The starting design was an 83-residue minibinder whose two helices lay against a response regulator transcription factor from Streptomyces. All structures and binding effects described here were computed, and none should be taken as an experimental result.

Target sequence: MRATRYGLPLVERELEVLRGFAHGASYAELAASLYLAQPSVRNYASSAIKKLGAANQTDAVRIAYERGLLGAQPAVVLPGPLVQVLQLVAEGCTNPEIARRLERSEHTVVDQVKEVRRRLGARDRAHAAALAVALRIVRVEVPAGSAVSDAA

Starting binder: MSKEEEILDLVEEIEDAVKSILNSLNDLEFILEKIKEEVKKGDDNEAELRRLLKYFEISVSDIKVYRRQLEELVRELKRVIRR

A model of the two together, with the target as the first chain:
Amino acid sequence: MRATRYGLPLVERELEVLRGFAHGASYAELAASLYLAQPSVRNYASSAIKKLGAANQTDAVRIAYERGLLGAQPAVVLPGPLVQVLQLVAEGCTNPEIARRLERSEHTVVDQVKEVRRRLGARDRAHAAALAVALRIVRVEVPAGSAVSDAA
Amino acid sequence: MSKEEEILDLVEEIEDAVKSILNSLNDLEFILEKIKEEVKKGDDNEAELRRLLKYFEISVSDIKVYRRQLEELVRELKRVIRR
């Protein structure tokens, strides 16, 4: 896709759909709250993803925050230990790796990941990582050619 | 990018804008049906009607944005064709 697409902004419905995703809303929840049929929500999501050049819905939310399209980040209060866990989740570390690096038990890390997900409103681990970067709670540098193993 | 590739990219963007306008019109119809349903309930319904009207106006506003997008795309298409 050309980097020089003519650059019209997202329309308000697209922004509202992206805001909902940023807060963990489902398509059904957005349809109800925005007075849309569910196919319309899917259409707005698809259009927003395309306009932002995003890989998917979570990536679109990340880009929208980075570009200032969603306004101020919601205030998410995370204690330092949870921020440390979230940082390593965003870097792609497994729970055993996080436990080793932070000198915590794996059971503690499992509980802390659950609590981080709950406070962020994240539906899964990948969503939590994306929100962490999008909300600037953490910073992730992705070096070229980096490989991630299939560790549990 | 070749002239032909630029033309086809612009046509695709025009198609997307047209599709978006059609979707927005469907959203207006959906909201009008919700308004009719809310009126027929006969309850104290001013707050819900105001929310429905808010979202109706948002969809109307989006159509205006898509119209501007179409005008710009058509102008760009004319420029590329004349090149």

On the binder's first helix, Glu12 and Asp16 formed salt bridges with target Lys50, Asn23 and Asp27 hydrogen-bonded to the target's Ser40, Asn43 and Tyr44 patch, and Phe30 covered the target loop from Tyr35 to Ala37. The second helix ran from target Tyr35, past Arg13 and Val11, to Tyr6. Each design below was compared with the parent sequence, meaning the best one up to that point.

## Design 1: Asp9Glu

Asp9Glu was predicted to leave binding about the same and was not kept. Binder Asp9 only grazed target Arg2, and the longer glutamate found no lasting partner.

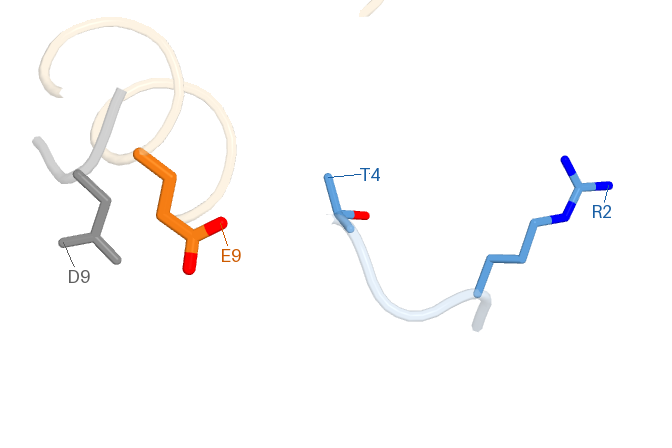
Asp9Glu near target Arg2 and Thr4, with the old side chain in gray, the new one in orange and target residues in blue. Only one of the repeated predictions is pictured each time, with dashes for its possible hydrogen bonds; some don't hold up in repeat predictions, and the text doesn't count them.

## Design 2: Ser24Phe

With Ser24Phe, the design was expected to be a weaker binder and was dropped. The serine had just brushed target Tyr44, whereas the ring lay against both Tyr44 and Arg13. However, binder Glu12 lost its salt bridge to target Lys50, so accommodating the bulk may have shifted the helix.

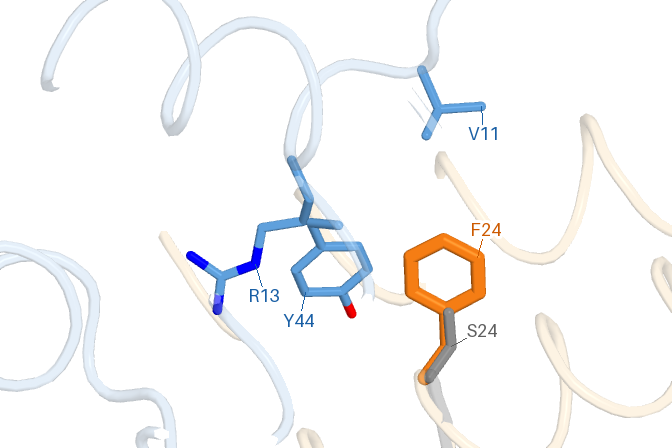
Ser24Phe with target Val11, Arg13 and Tyr44.

## Design 3: Tyr66Phe

Tyr66Phe was predicted to diminish binding, so the tyrosine stayed. Either ring rested on target Val11. Elsewhere, binder Leu73 left target Tyr6 while contacts formed with target Arg5 and Pro9, a mixed exchange that did not clearly explain the result.

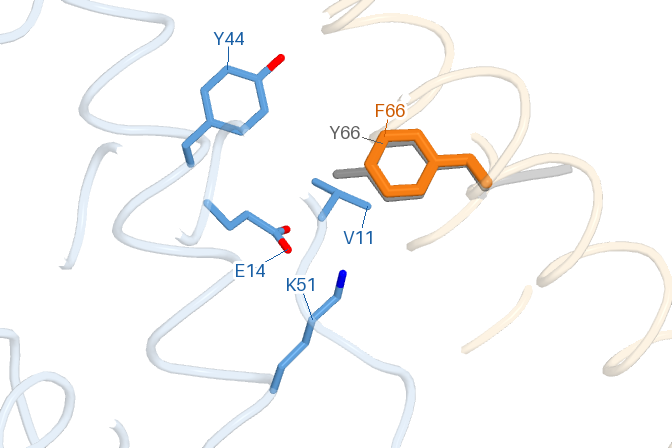
Tyr66Phe among target Val11, Glu14, Tyr44 and Lys51.

## Design 4: Arg82Ser

Little change in affinity was expected from Arg82Ser, and it was not adopted. Neither side chain engaged the target from this end of the second helix.

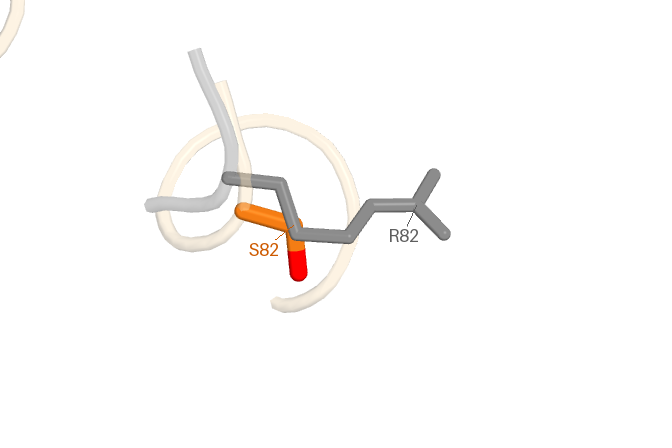
Arg82Ser, with no target residue close enough to draw.

## Design 5: Asp62Arg

Asp62Arg was predicted to diminish binding severely and was rejected. Binder Asp62 had touched target Val11 and hydrogen-bonded to the backbone of target Glu12 and Arg13. The variant could not be placed reliably on the target. A carboxylate is well suited to accepting hydrogen bonds from backbone amides, and a long, positive donor probably could not fill that role.

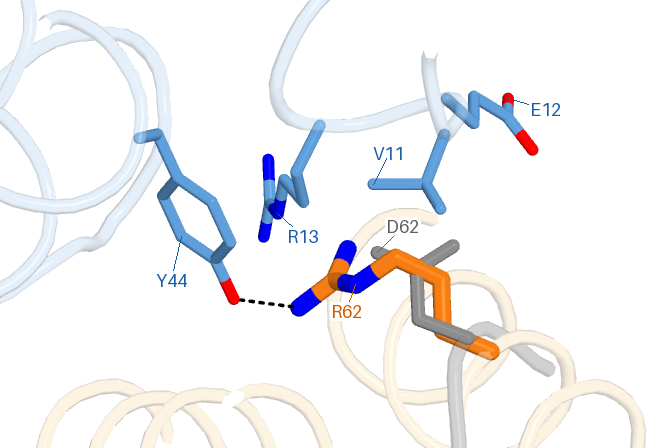
Asp62Arg with target Val11, Glu12, Arg13 and Tyr44.

## Design 6: Tyr66Ile

Tyr66Ile was expected to enhance affinity and entered the parent sequence. Isoleucine kept the contact with target Val11, while binder Glu13 reached target Tyr6 and binder Leu73 moved from target Tyr6 to Leu8. Given the phenylalanine result, removing the hydroxyl was evidently not enough. A compact, branched shape probably fitted better than either ring.

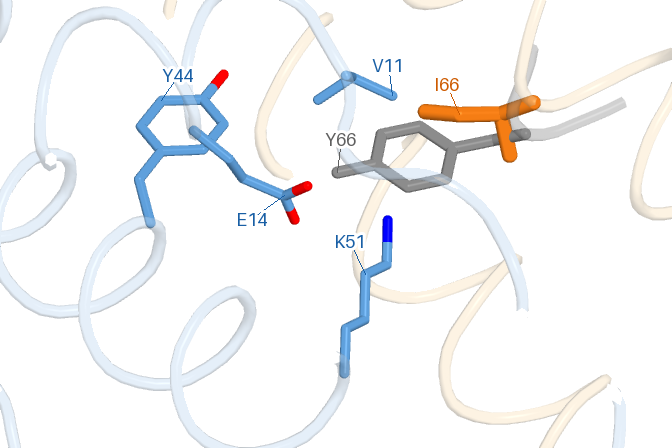
Tyr66Ile among target Val11, Glu14, Tyr44 and Lys51.

## Design 7: Asp9Glu

On the new parent sequence, Asp9Glu again left predicted binding essentially unchanged and was set aside. Here the aspartate had a salt bridge with target Arg2, which glutamate exchanged for contact with target Tyr6, apparently an even trade.

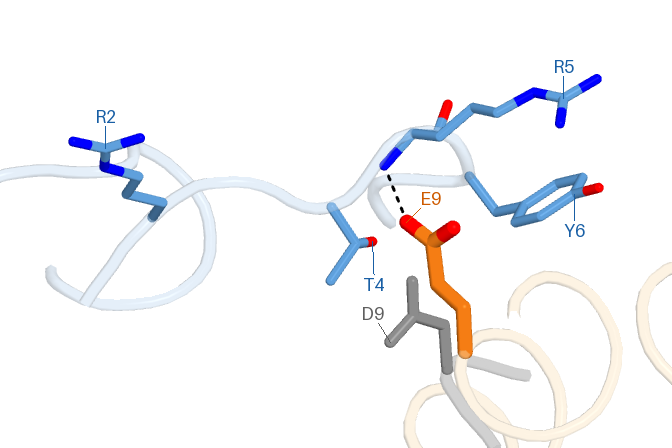
Asp9Glu beside target Arg2, Thr4, Arg5 and Tyr6.

## Design 8: Asn23Gln

Asn23Gln was predicted to boost binding and was carried forward with Tyr66Ile. Glutamine preserved the hydrogen bond to target Asn43, added another to target Ser40, and settled against Ser40 and Tyr44. Its extra methylene likely let the same amide chemistry reach further across this polar patch.

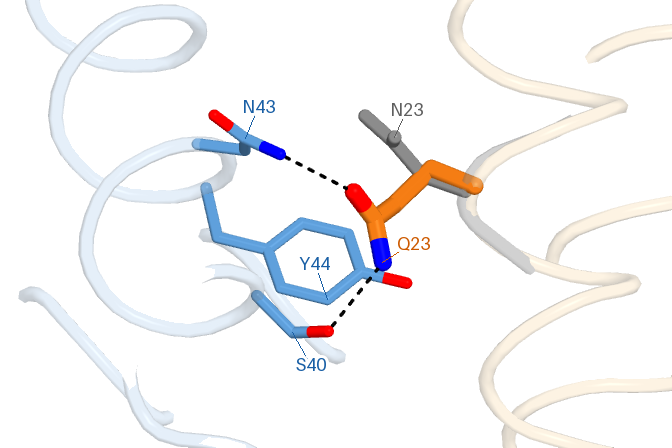
Asn23Gln with target Ser40, Asn43 and Tyr44.

## Design 9: Glu13Asp + Ile31Trp + Ile58His

Together, Glu13Asp + Ile31Trp + Ile58His were expected to reduce affinity sharply, and none was kept. Binder Glu13 and Ile31 had only skimmed the target, while Ile58 lay against target Glu12 and Arg13. No dependable binding arrangement emerged for the variant. Polarity at position 58 or crowding by tryptophan could have been responsible, but the replacements were not tested separately.

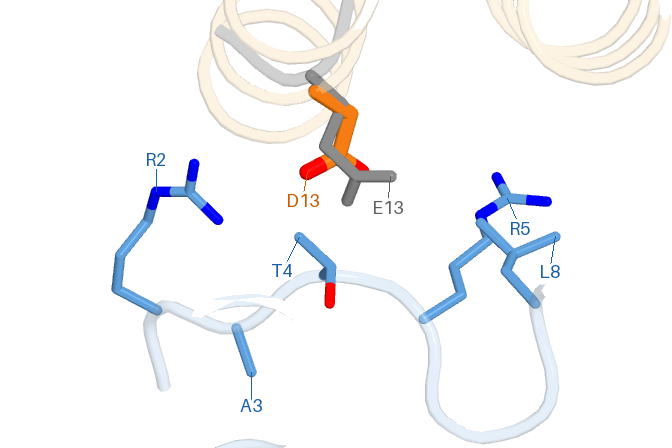
Glu13Asp, with the variant laid onto the earlier design's pose, near target Arg2, Ala3, Thr4, Arg5 and Leu8.

## Design 10: Phe30Ala + Leu73Lys + Glu76Asp

The design with Phe30Ala + Leu73Lys + Glu76Asp was expected to be a weaker binder and was discarded. Alanine gave up the ring's contacts with target Tyr35, Leu36 and Ala37. Binder Lys73 gained contact with target Leu8, and position 76 remained unengaged. Uncovering the loop was a plausible cause, though not an isolated one.

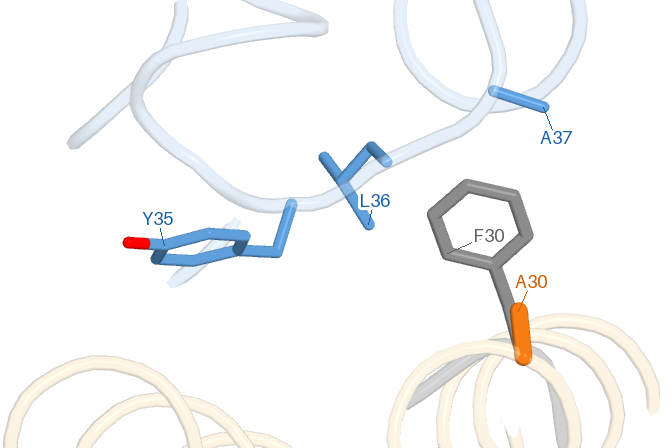
Phe30Ala beside target Tyr35, Leu36 and Ala37.

## Design 11: Ser59Gly

Ser59Gly was predicted to diminish binding and went no further. It removed the hydrogen bond to target Arg13, and binder Phe30 slipped off target Ala37. Glycine's flexibility may also have loosened the helix.

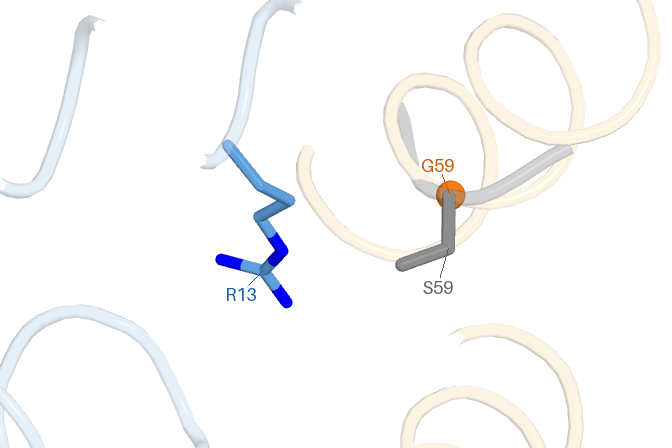
Ser59Gly beside target Arg13.

## Design 12: Asp27Ile

A large reduction in affinity was expected from Asp27Ile, so the aspartate remained. Isoleucine still touched target Leu36 and Tyr44 but could not reproduce the hydrogen bonds to target Ser40 and Tyr44. Binder Gln23 also lost its bond to target Ser40, suggesting a connected polar network that hydrophobic contact could not replace.

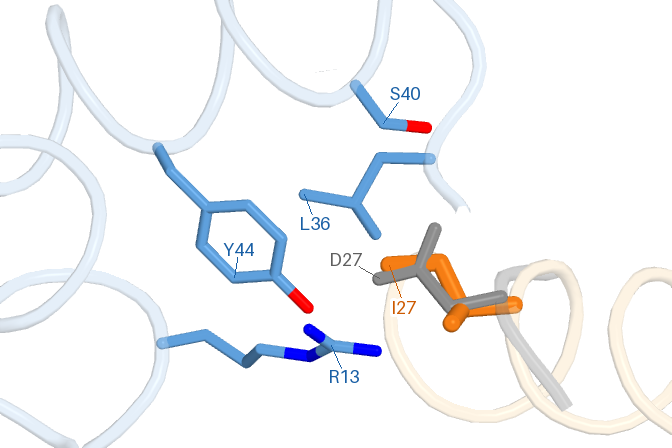
Asp27Ile among target Arg13, Leu36, Ser40 and Tyr44.

## Design 13: Glu76Tyr

Glu76Tyr was predicted to have little effect on binding and was not retained. The ring met target Tyr6, where glutamate had made no stable contact, but extra packing at this edge apparently counted for little.

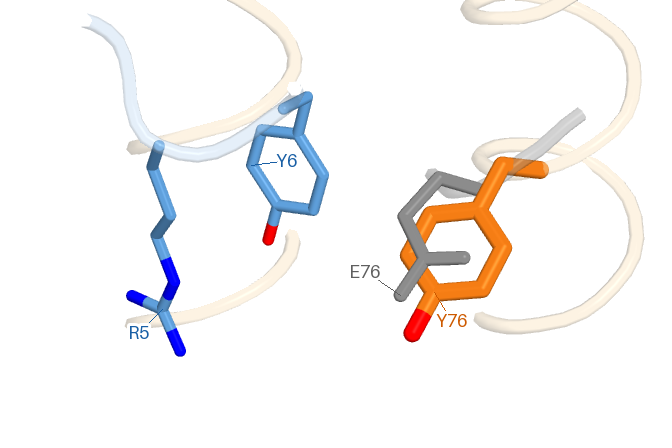
Glu76Tyr near target Arg5 and Tyr6.

## Design 14: Asp9Glu + Ser20Asn + Ser59Thr

Combining Asp9Glu + Ser20Asn + Ser59Thr gave a design expected to be a stronger binder, and it became the parent sequence. Unlike the serine before it, binder Asn20 hydrogen-bonded to target Lys51. Binder Thr59 maintained the bond to target Arg13, while Glu9 had no persistent partner. Binder Glu6, Ala17 and Ile66 also gained contacts with target Tyr6, Leu8 and Pro9, respectively. The new asparagine bond may have contributed, but no replacement could be credited alone.

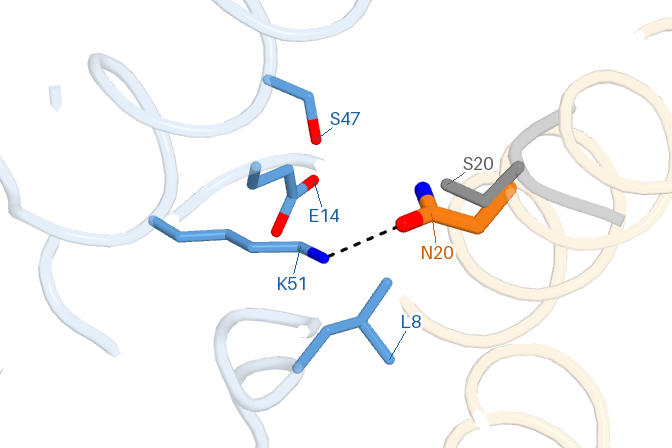
Ser20Asn with target Leu8, Glu14, Ser47 and Lys51.

## Design 15: Leu52Met + Ser61Arg + Val65Glu

Leu52Met + Ser61Arg + Val65Glu was expected to reduce affinity and was not adopted. Methionine touched target Tyr35 as leucine had, binder Arg61 gained a salt bridge with target Glu12, and binder Glu65 met target Val11. Against that, binder Asp62 came close to the like charge of target Glu12, and the recent contacts of binder Ala17, Asn20 and Ile66 with target Leu8, Lys51 and Pro9 disappeared. Those costs may have outweighed the gains, whichever replacement caused them.

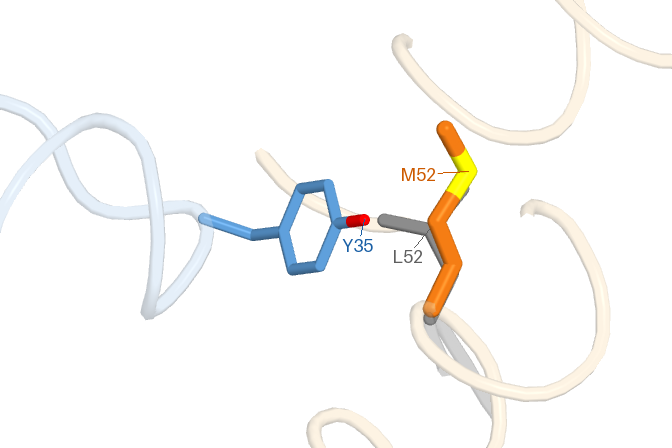
Leu52Met beside target Tyr35.

## Design 16: Ile66Tyr

The reversion Ile66Tyr was predicted to diminish binding greatly, so isoleucine stayed. Tyrosine held on to target Val11 but lost Pro9, and binder Glu6, Ala17 and Asn20 lost their links to target Tyr6, Leu8 and Lys51. The ring probably disturbed the seating of the neighboring helix as well.

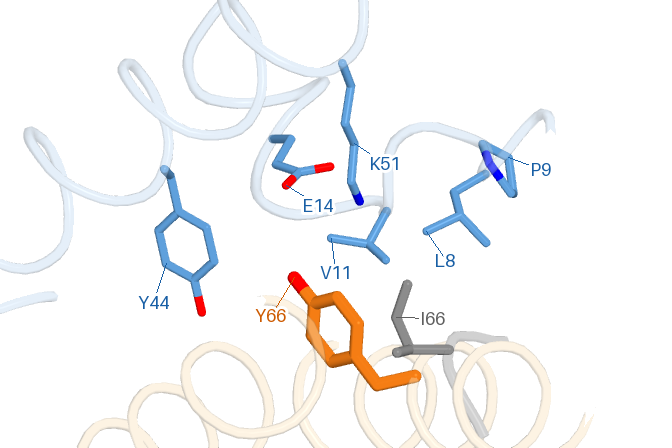
Ile66Tyr among target Leu8, Pro9, Val11, Glu14, Tyr44 and Lys51.

## The resulting design and the target's preferences

The best overall was design 14, carrying Asp9Glu + Ser20Asn + Asn23Gln + Ser59Thr + Tyr66Ile. It was expected to be a much stronger binder than the starting design, and its interface was modelled with confidence.

Final binder: MSKEEEILELVEEIEDAVKNILQSLNDLEFILEKIKEEVKKGDDNEAELRRLLKYFEITVSDIKVIRRQLEELVRELKRVIRR

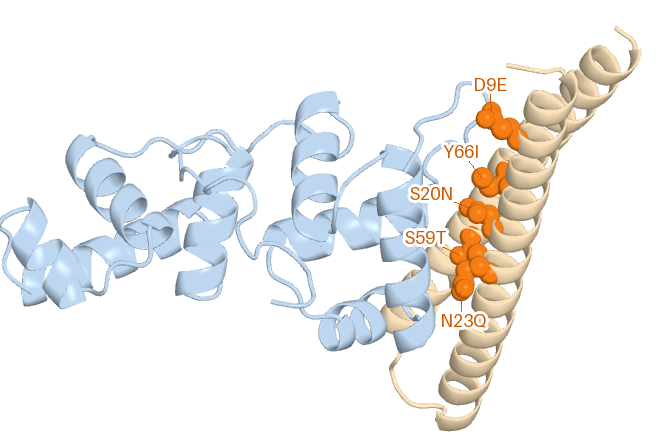
The whole final complex, with the target in pale blue, the binder in pale orange and side chains that differ from the start as orange spheres.

The predictions favored aspartates at binder positions 27 and 62, the former bonding to target Ser40 and Tyr44 and the latter to the backbone of target Glu12 and Arg13. Around them, they favored glutamine at 23 to span target Ser40 and Asn43, a small hydroxyl side chain at 59 for target Arg13, and isoleucine at 66 against target Pro9 and Val11. Support for binder Asn20, Phe30 and Ile58 came only from combined replacements. The final model also surrounded target Tyr35 with binder Phe30, Glu48, Arg51, Leu52 and Tyr55, and paired binder Asp16 with target Lys50.

On the binder, the predictions argued against aromatic rings at 24 and 66, a hydrophobic side chain at 27, arginine at 62 and glycine at 59. Single replacements at 9, 76 and 82 made little difference, and added contacts tended not to improve predicted binding when established hydrogen bonds or salt bridges in the main interface were lost.